User: What surface does this antibody Fv cover on its target, a cupredoxin domain-containing protein from Betaproteobacteria?

Target: MLAGAATAGGLAGLSGVTAAIAADAVVDVEIKGNLFVPEAVTITPGTTVRWTNHERRTTHSVLFPAESLESERLLPGDSWQRKFDKPGRHPYTCGPHAEMKGLVVAEQVPFPPK

Starting Fv: VH: QVQLVQSGAEVKKPGSSVKVSCKASGGTFDKGFISWVRQAPGQGLEWMGWILQEFGDTNYAQKFQGRVIITADESSNTAYMELNSLKSEDTAVYYCAKLLREKISPGNISNTHRLEIWGQGTMVTVSS VL: DIVLTQTPLSLPVSLGDQASISCRSSQSLLYSSGNTELHWYLQKPGQSPKLLIYKVSNRLSGVPDRFSGSGSGTDFTLKISRVEAEDLGVYFCSQLSHDLRWTFGAGTKLELK

Folding the sequences together gives this model.
Amino acid sequence: MLAGAATAGGLAGLSGVTAAIAADAVVDVEIKGNLFVPEAVTITPGTTVRWTNHERRTTHSVLFPAESLESERLLPGDSWQRKFDKPGRHPYTCGPHAEMKGLVVAEQVPFPPK
Amino acid sequence: QVQLVQSGAEVKKPGSSVKVSCKASGGTFDKGFISWVRQAPGQGLEWMGWILQEFGDTNYAQKFQGRVIITADESSNTAYMELNSLKSEDTAVYYCAKLLREKISPGNISNTHRLEIWGQGTMVTVSS
Amino acid sequence: DIVLTQTPLSLPVSLGDQASISCRSSQSLLYSSGNTELHWYLQKPGQSPKLLIYKVSNRLSGVPDRFSGSGSGTDFTLKISRVEAEDLGVYFCSQLSHDLRWTFGAGTKLELK
Repeated sequence: MLAGAATAGGLAGLSGVTAAIAADAVVDVEIKGNLFVPEAVTITPGTTVRWTNHERRTTHSVLFPAESLESERLLPGDSWQRKFDKPGRHPYTCGPHAEMKGLVVAEQVPFPPK
Repeated sequence: QVQLVQSGAEVKKPGSSVKVSCKASGGTFDKGFISWVRQAPGQGLEWMGWILQEFGDTNYAQKFQGRVIITADESSNTAYMELNSLKSEDTAVYYCAKLLREKISPGNISNTHRLEIWGQGTMVTVSS
Repeated sequence: DIVLTQTPLSLPVSLGDQASISCRSSQSLLYSSGNTELHWYLQKPGQSPKLLIYKVSNRLSGVPDRFSGSGSGTDFTLKISRVEAEDLGVYFCSQLSHDLRWTFGAGTKLELK
């Protein structure tokens, strides 16, 4: 349920540890320059990730091939959200641009870390 | 409910220009993009270009590059298409169309689908 | 730009006939996901085009189930199982490329024999 500031890498998410609150956390990933920025995010289960297409002349999608899940095609300015309720690793790519790589890692991180 | 209302029919001489307006009513102008598509009598649909409303960026079909100018005025909720150096083969109905996304289900995964809104069309006749 | 070629250009029918309209693209519309921005429109005389089917096979709300779309890659088909008078008009396929370039087939006129 809680999320600190999202950073790339495993336990780097501990740098933003936040006290428990009632509202769900949202972590933003920007799509620009044919990249997912940041490329990897580490979150706690219950966190929503929001992808926003900042391109002006191209469309993108968020495709999780192992899960057979793809967002609608994101036009310039569109966004798409997914809440991650369970621990797991979720590699993803862009449907039109298979070279674009991304990763969501949802992991239960006790405070302090074990 | 958003509607697109276009300016009235025009008769033009070869070599002149035409500027067609497309006004959004019953909603907001502020998101997505407006495309312009034309249809010569008895012919198919032909995409001319779009404007990205929020930022003003444009993209034009190759055939019209250098002759078409698409603009938008957010304060009046109106987009414009200007076609220069008119020829008789530019006689057509000119449509504006707006592409929107509409959310269709809440839950852990947001979903949207395409919603298209077309103007009524503007007849432009080019004759000497 | 991607060229869409429709056949036939004219399709005379009797009411109640099955109709089939082909759209072929100059390049594959298949991405790694298989999601394809290939759409079908109907334009009745004096009206603007109206979207019928989006992304190959998805009927827009309110479109009768006698309309179906199929295909993949470069070859796409719109079928009408039993043509009714309200179905007469010109059918267009269209595609929206990943770089936001919108192109249309030349159209197929569905008309009474």

Model: It covers the R56–T59 loop, the stretch from E70 through L75 and P76 into the next strand, and P96. Binder residues are marked HC or LC for heavy or light chain, numbered sequentially along each; unmarked residues are the target's. All structures and binding outcomes here are predictions, with no measurements behind them.

User: Taking the start as the reference, do HC S110D, LC Y31F and LC S33K improve binding, or are they a liability?

Model: Neither; they are predicted to be neutral. HC D110 gives up hydrogen bonds to W80 and Q81 and sits near like-charged E72. LC K33 loses serine's bond to E70, while LC F31 still meets R73 and P96. New backbone contacts from HC N108 and HC N111 may compensate.

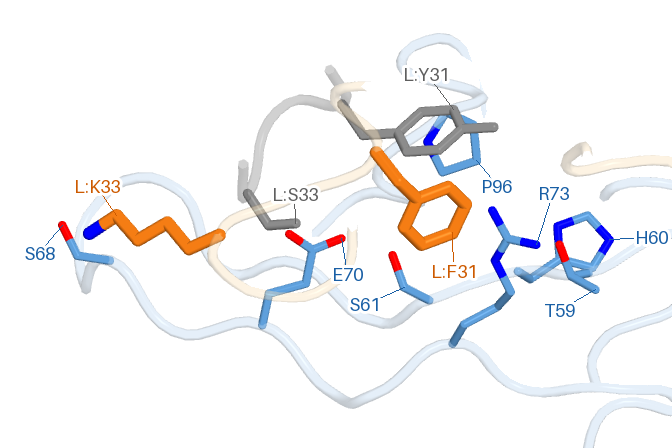
LC Y31F and LC S33K near E70, R73 and P96, with old side chains gray, new ones orange and target residues blue. In every panel, a dashed line is a polar contact in that particular model; the description keeps to bonds found in a majority of the models.

User: Say whether HC F33Y with LC E37Y raises binding.

Model: It doesn't; predicted binding is flat. HC Y33 keeps the contact with L75. LC Y37 still lies against R73 and adds hydrogen bonds to its backbone and to E72, but contacts with R56 and K83 are lost elsewhere.

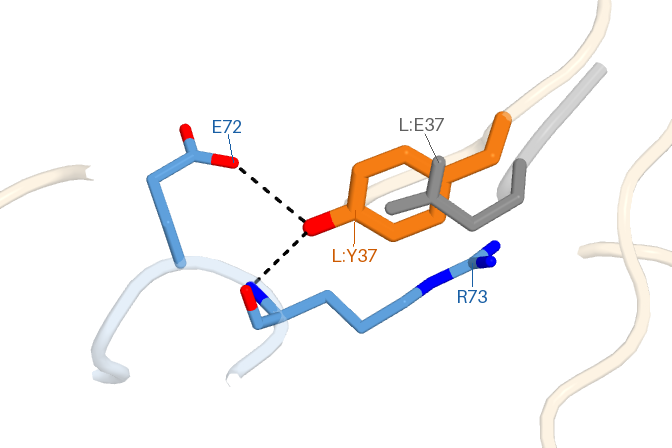
LC E37Y beside E72 and R73.

User: Does the design with HC L99I and LC L100R bind less well than the reference?

Model: Yes, far less well in the prediction. HC L99 rests on L75, and LC L100 on R57–T59 and P76. The variant has no reliable placement, so its contacts cannot explain the loss, though arginine near R57 is plausibly unfavorable.

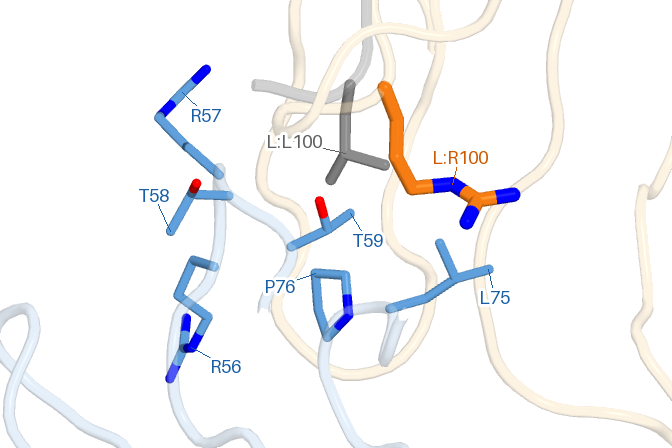
LC L100R overlaid on the earlier pose, near R57, T59 and P76.

User: Quick question: do HC I109T and LC E37Y make it bind better?

Model: Yes, predicted binding goes up, and this becomes the reference. HC T109 only grazes S79, whereas isoleucine lies against L69, W80 and R82. LC Y37 again bonds to E72 and the R73 backbone. Removing an acid near E72 may help, but the earlier design with this tyrosine is neutral, so its context seems to matter.

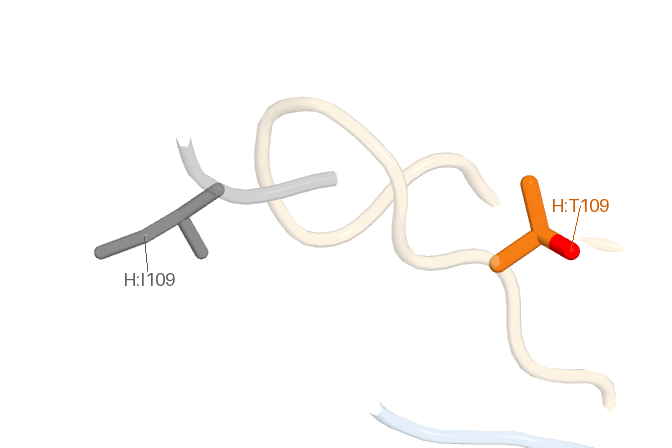
HC I109T, with no target residue close enough to be drawn.

User: Describe the change in predicted affinity from HC R101S and LC L96F.

Model: Predicted affinity falls. HC S101 loses arginine's salt bridge to D78, while LC F96 keeps the backbone bond to R73. Either the missing charge or the bulkier ring could be responsible.

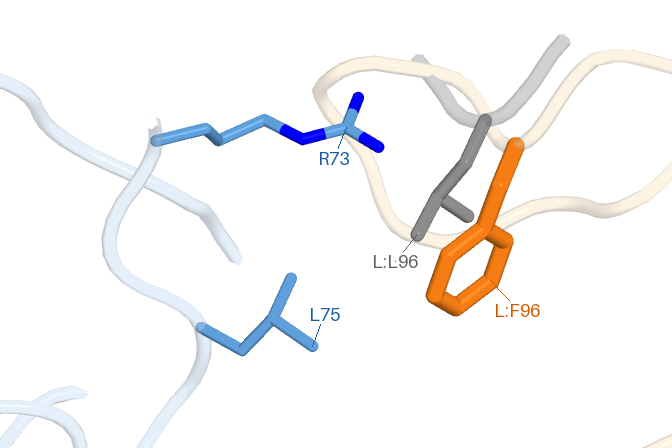
LC L96F near R73 and L75.

User: Is LC Y37M with LC L96P neutral for binding?

Model: No, it is predicted to be strongly detrimental, and the pose changes. Methionine lacks the hydroxyl for bonding to E72 and R73, and LC P96 loses the backbone bond to R73. Together they probably release the light chain's hold there.

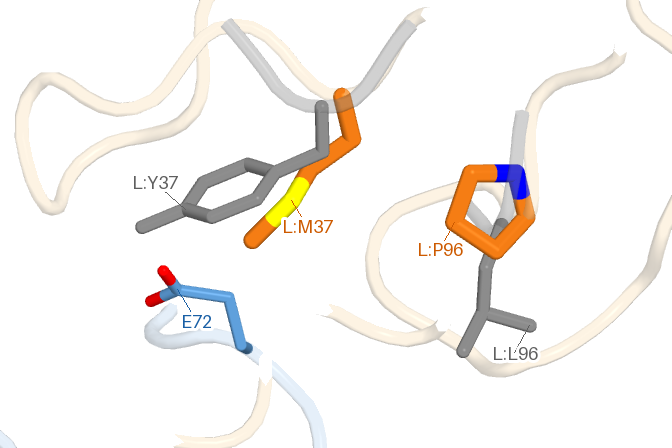
LC Y37M and LC L96P, with E72.

User: Do HC E102Y, HC N108F and LC S32R improve binding, or are they a liability?

Model: They improve predicted binding, giving a new reference. Where asparagine only brushes Q81, HC F108 lies against R50 and S79; aromatic rings pair well with arginine. HC S105 also bonds to R50 and HC T109 to the S79 backbone, although the HC R101 salt bridge goes. LC R32 keeps the L63 contact, and HC Y102 has no steady partner. Better seating of the heavy-chain CDR3 loop is a plausible cause.

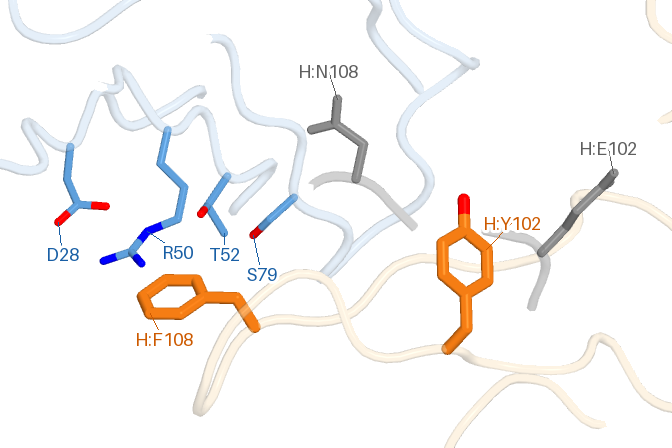
HC N108F and HC E102Y, with D28, R50, T52 and S79.

User: Say whether LC R32S with LC Y37E raises binding.

Model: It doesn't; these reversions lower predicted binding sharply. LC S32 hardly reaches L63. LC E37 loses tyrosine's hydrogen bonds and puts negative charge beside E72, and neighboring bonds to E70 and S71 disappear, suggesting repulsion unsettles the loop.

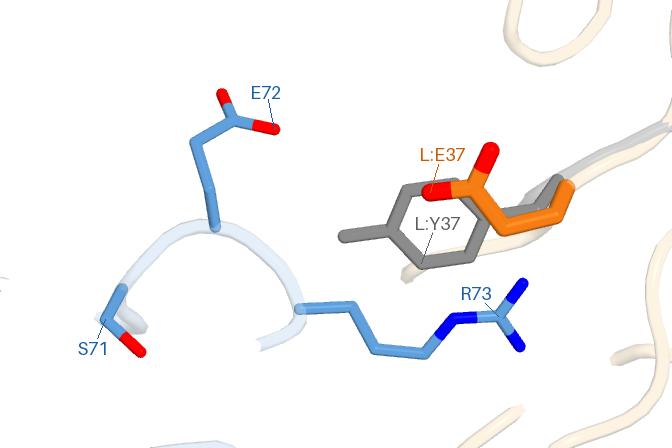
LC Y37E beside S71, E72 and R73.

User: Does the design with HC R101D and LC L100Y bind less well than the reference?

Model: Yes, it is expected to bind much less well. HC D101 trades a faint G77 contact for a salt bridge to R73, but the pose shifts and contacts with R50 are lost. LC Y100 meets T59 and L75, leaving R57, T58 and P76. The new bridge apparently cannot offset the displacement.

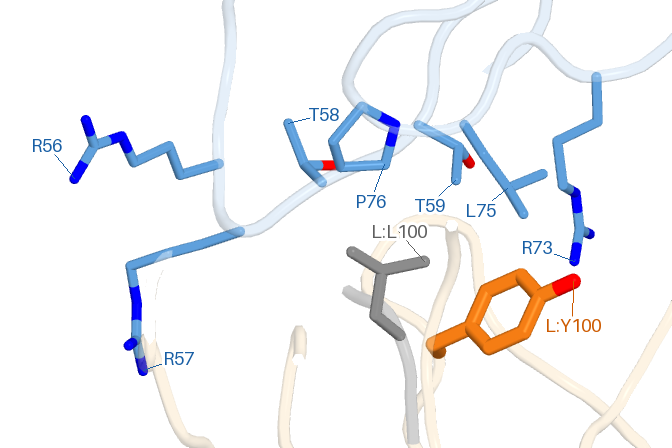
LC L100Y among R57, T59, L75 and P76.

User: Do HC F33Y and HC N111H make it bind better?

Model: Yes, modelled binding goes up, and both edits join the reference. HC Y33 stays on L75, and its hydroxyl now bonds to the P76 backbone. HC H111 leaves L75 but holds D78 through its backbone as well as its side chain. HC S110 also bonds to D78, and LC R32 reaches the C94 backbone. This polar network may explain the gain, though neither edit is isolated.

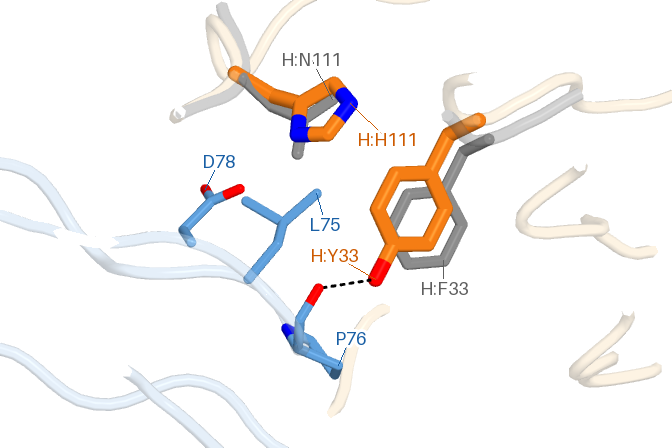
HC N111H and HC F33Y around L75, P76 and D78.

User: How does predicted affinity change with HC N59S and LC R32D?

Model: It holds steady. HC S59 loses the hydrogen bond to R57, and LC D32 loses arginine's bonds to the C94 and G95 backbone. These contacts appear dispensable.

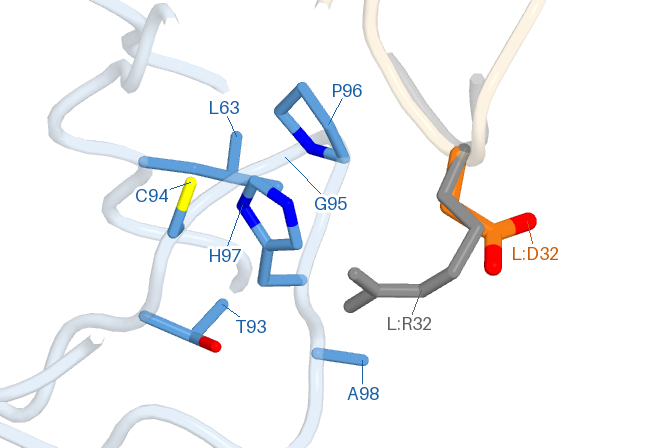
LC R32D near L63, C94, G95 and A98.

User: Are HC D57S, HC F108H and HC T109K neutral together?

Model: No, they are strongly detrimental in the prediction. HC S57 touches R56 but cannot keep the salt bridge. HC H108 and HC K109 let go of R50 and S79, and the pose shifts. Losing hold at separate sites probably compounds the damage.

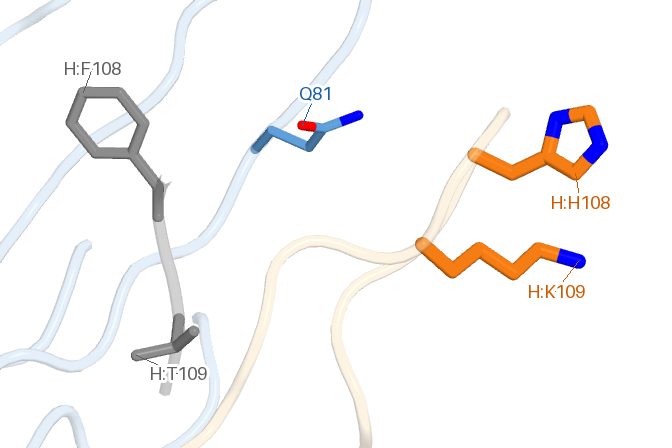
HC F108H and HC T109K, with Q81.

User: Do HC S105A, HC S110R and LC Y37Q improve binding, or are they a liability?

Model: They are a large predicted liability. HC A105 has no hydroxyl for R50. HC R110 swaps serine's bond to D78 for one to the S79 backbone, forming no salt bridge. LC Q37 still touches R73 but loses tyrosine's hydrogen bonds. Any of these losses could contribute.

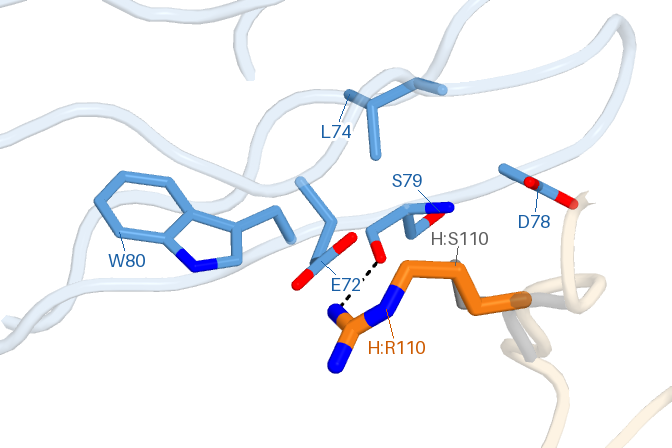
HC S110R near D78, S79 and W80.

User: Say whether HC S110Y, LC Y31N and LC S97E raise binding.

Model: They don't; computed binding drops steeply and the pose shifts. HC Y110 loses the bond to D78, perhaps through its bulk, and LC N31 lacks the ring that covers P96. LC E97, like serine, scarcely reaches R73.

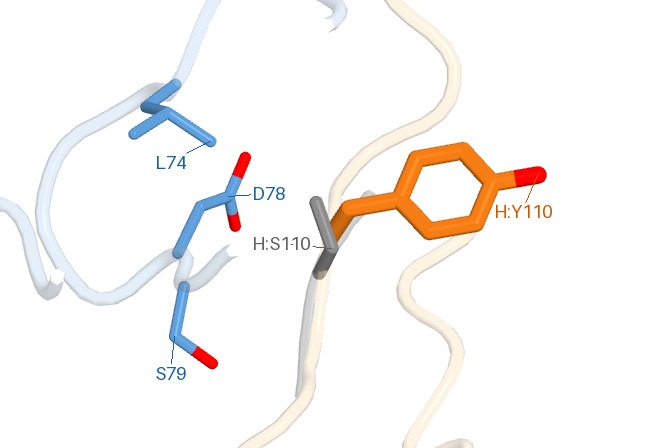
HC S110Y near L74, D78 and S79.

User: Does the design with LC K55L, LC L96I and LC L100S bind less well than the reference?

Model: No, it is predicted to bind about as well. LC L55 drops the E72 salt bridge and LC Y37 loses its bond there too, but HC Y102 gains one, possibly compensating. LC I96 keeps the backbone bond to R73. LC S100 trades contact with T59, L75 and P76 for a bond to the R57 backbone.

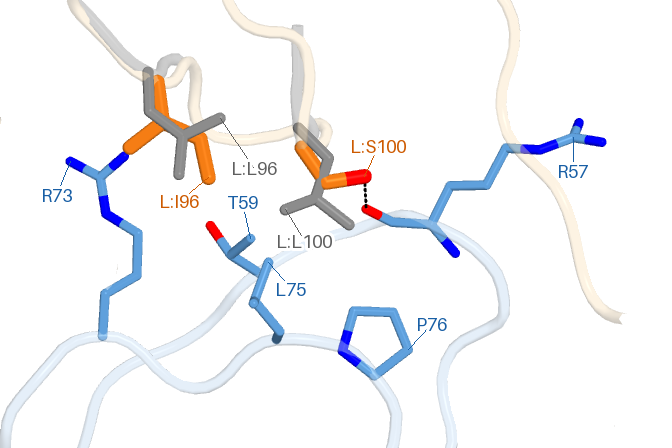
LC L100S and LC L96I near R57, R73 and L75.

User: Quick question: do LC N35G and LC L100F make it bind better?

Model: No, predicted binding stays about the same. LC G35 loses the bond to the S71 backbone, while LC F100 covers T59, L75 and P76 much as leucine does.

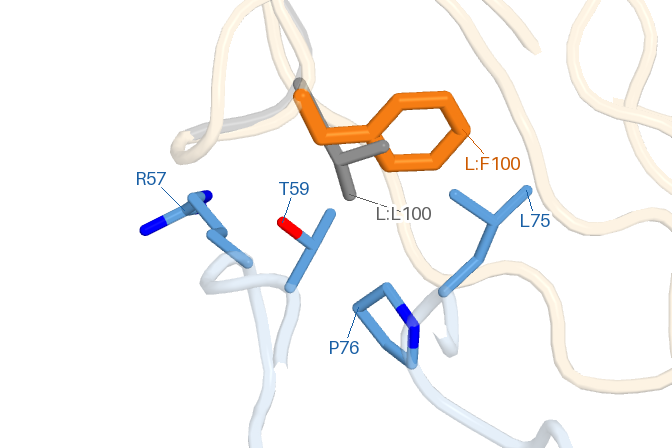
LC L100F among R57, T59, L75 and P76.

User: Which design is best overall?

Model: The one carrying HC F33Y, HC E102Y, HC N108F, HC I109T, HC N111H, LC S32R and LC E37Y. It is predicted to bind far better than the start, with a confidently modelled interface.

Final Fv: VH: QVQLVQSGAEVKKPGSSVKVSCKASGGTFDKGYISWVRQAPGQGLEWMGWILQEFGDTNYAQKFQGRVIITADESSNTAYMELNSLKSEDTAVYYCAKLLRYKISPGFTSHTHRLEIWGQGTMVTVSS VL: DIVLTQTPLSLPVSLGDQASISCRSSQSLLYRSGNTYLHWYLQKPGQSPKLLIYKVSNRLSGVPDRFSGSGSGTDFTLKISRVEAEDLGVYFCSQLSHDLRWTFGAGTKLELK

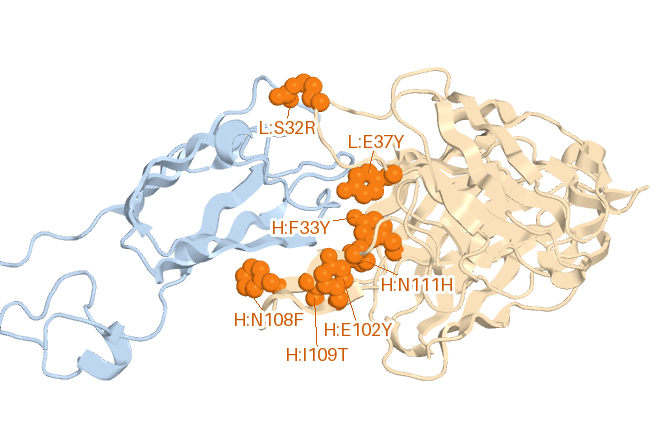
The final complex, target pale blue and binder pale orange, with side chains that differ from the start as orange spheres.

User: What does this target want from a binder?

Model: The predictions favor tyrosine at LC 37 against E72 and R73, and a residue at LC 96 that keeps the backbone bond to R73. Along the strands, they favor an aromatic HC 108 and a hydroxyl at HC 105 for R50, with threonine at HC 109 beside S79 and serine and histidine at HC 110 and 111 around D78. HC Y33 covers L75 and bonds to P76, LC Y31 covers P96, HC D57 pairs with R56, and LC H98 meets the T59 backbone.

LC 32, 35 and 55 and HC 59 look tolerant, and LC 100 accepts leucine, phenylalanine or serine. The predictions argue against an acid at LC 37, proline at LC 96, bulk at HC 110, and arginine or tyrosine at LC 100. All of these come from combined edits, so each single-position preference is an inference.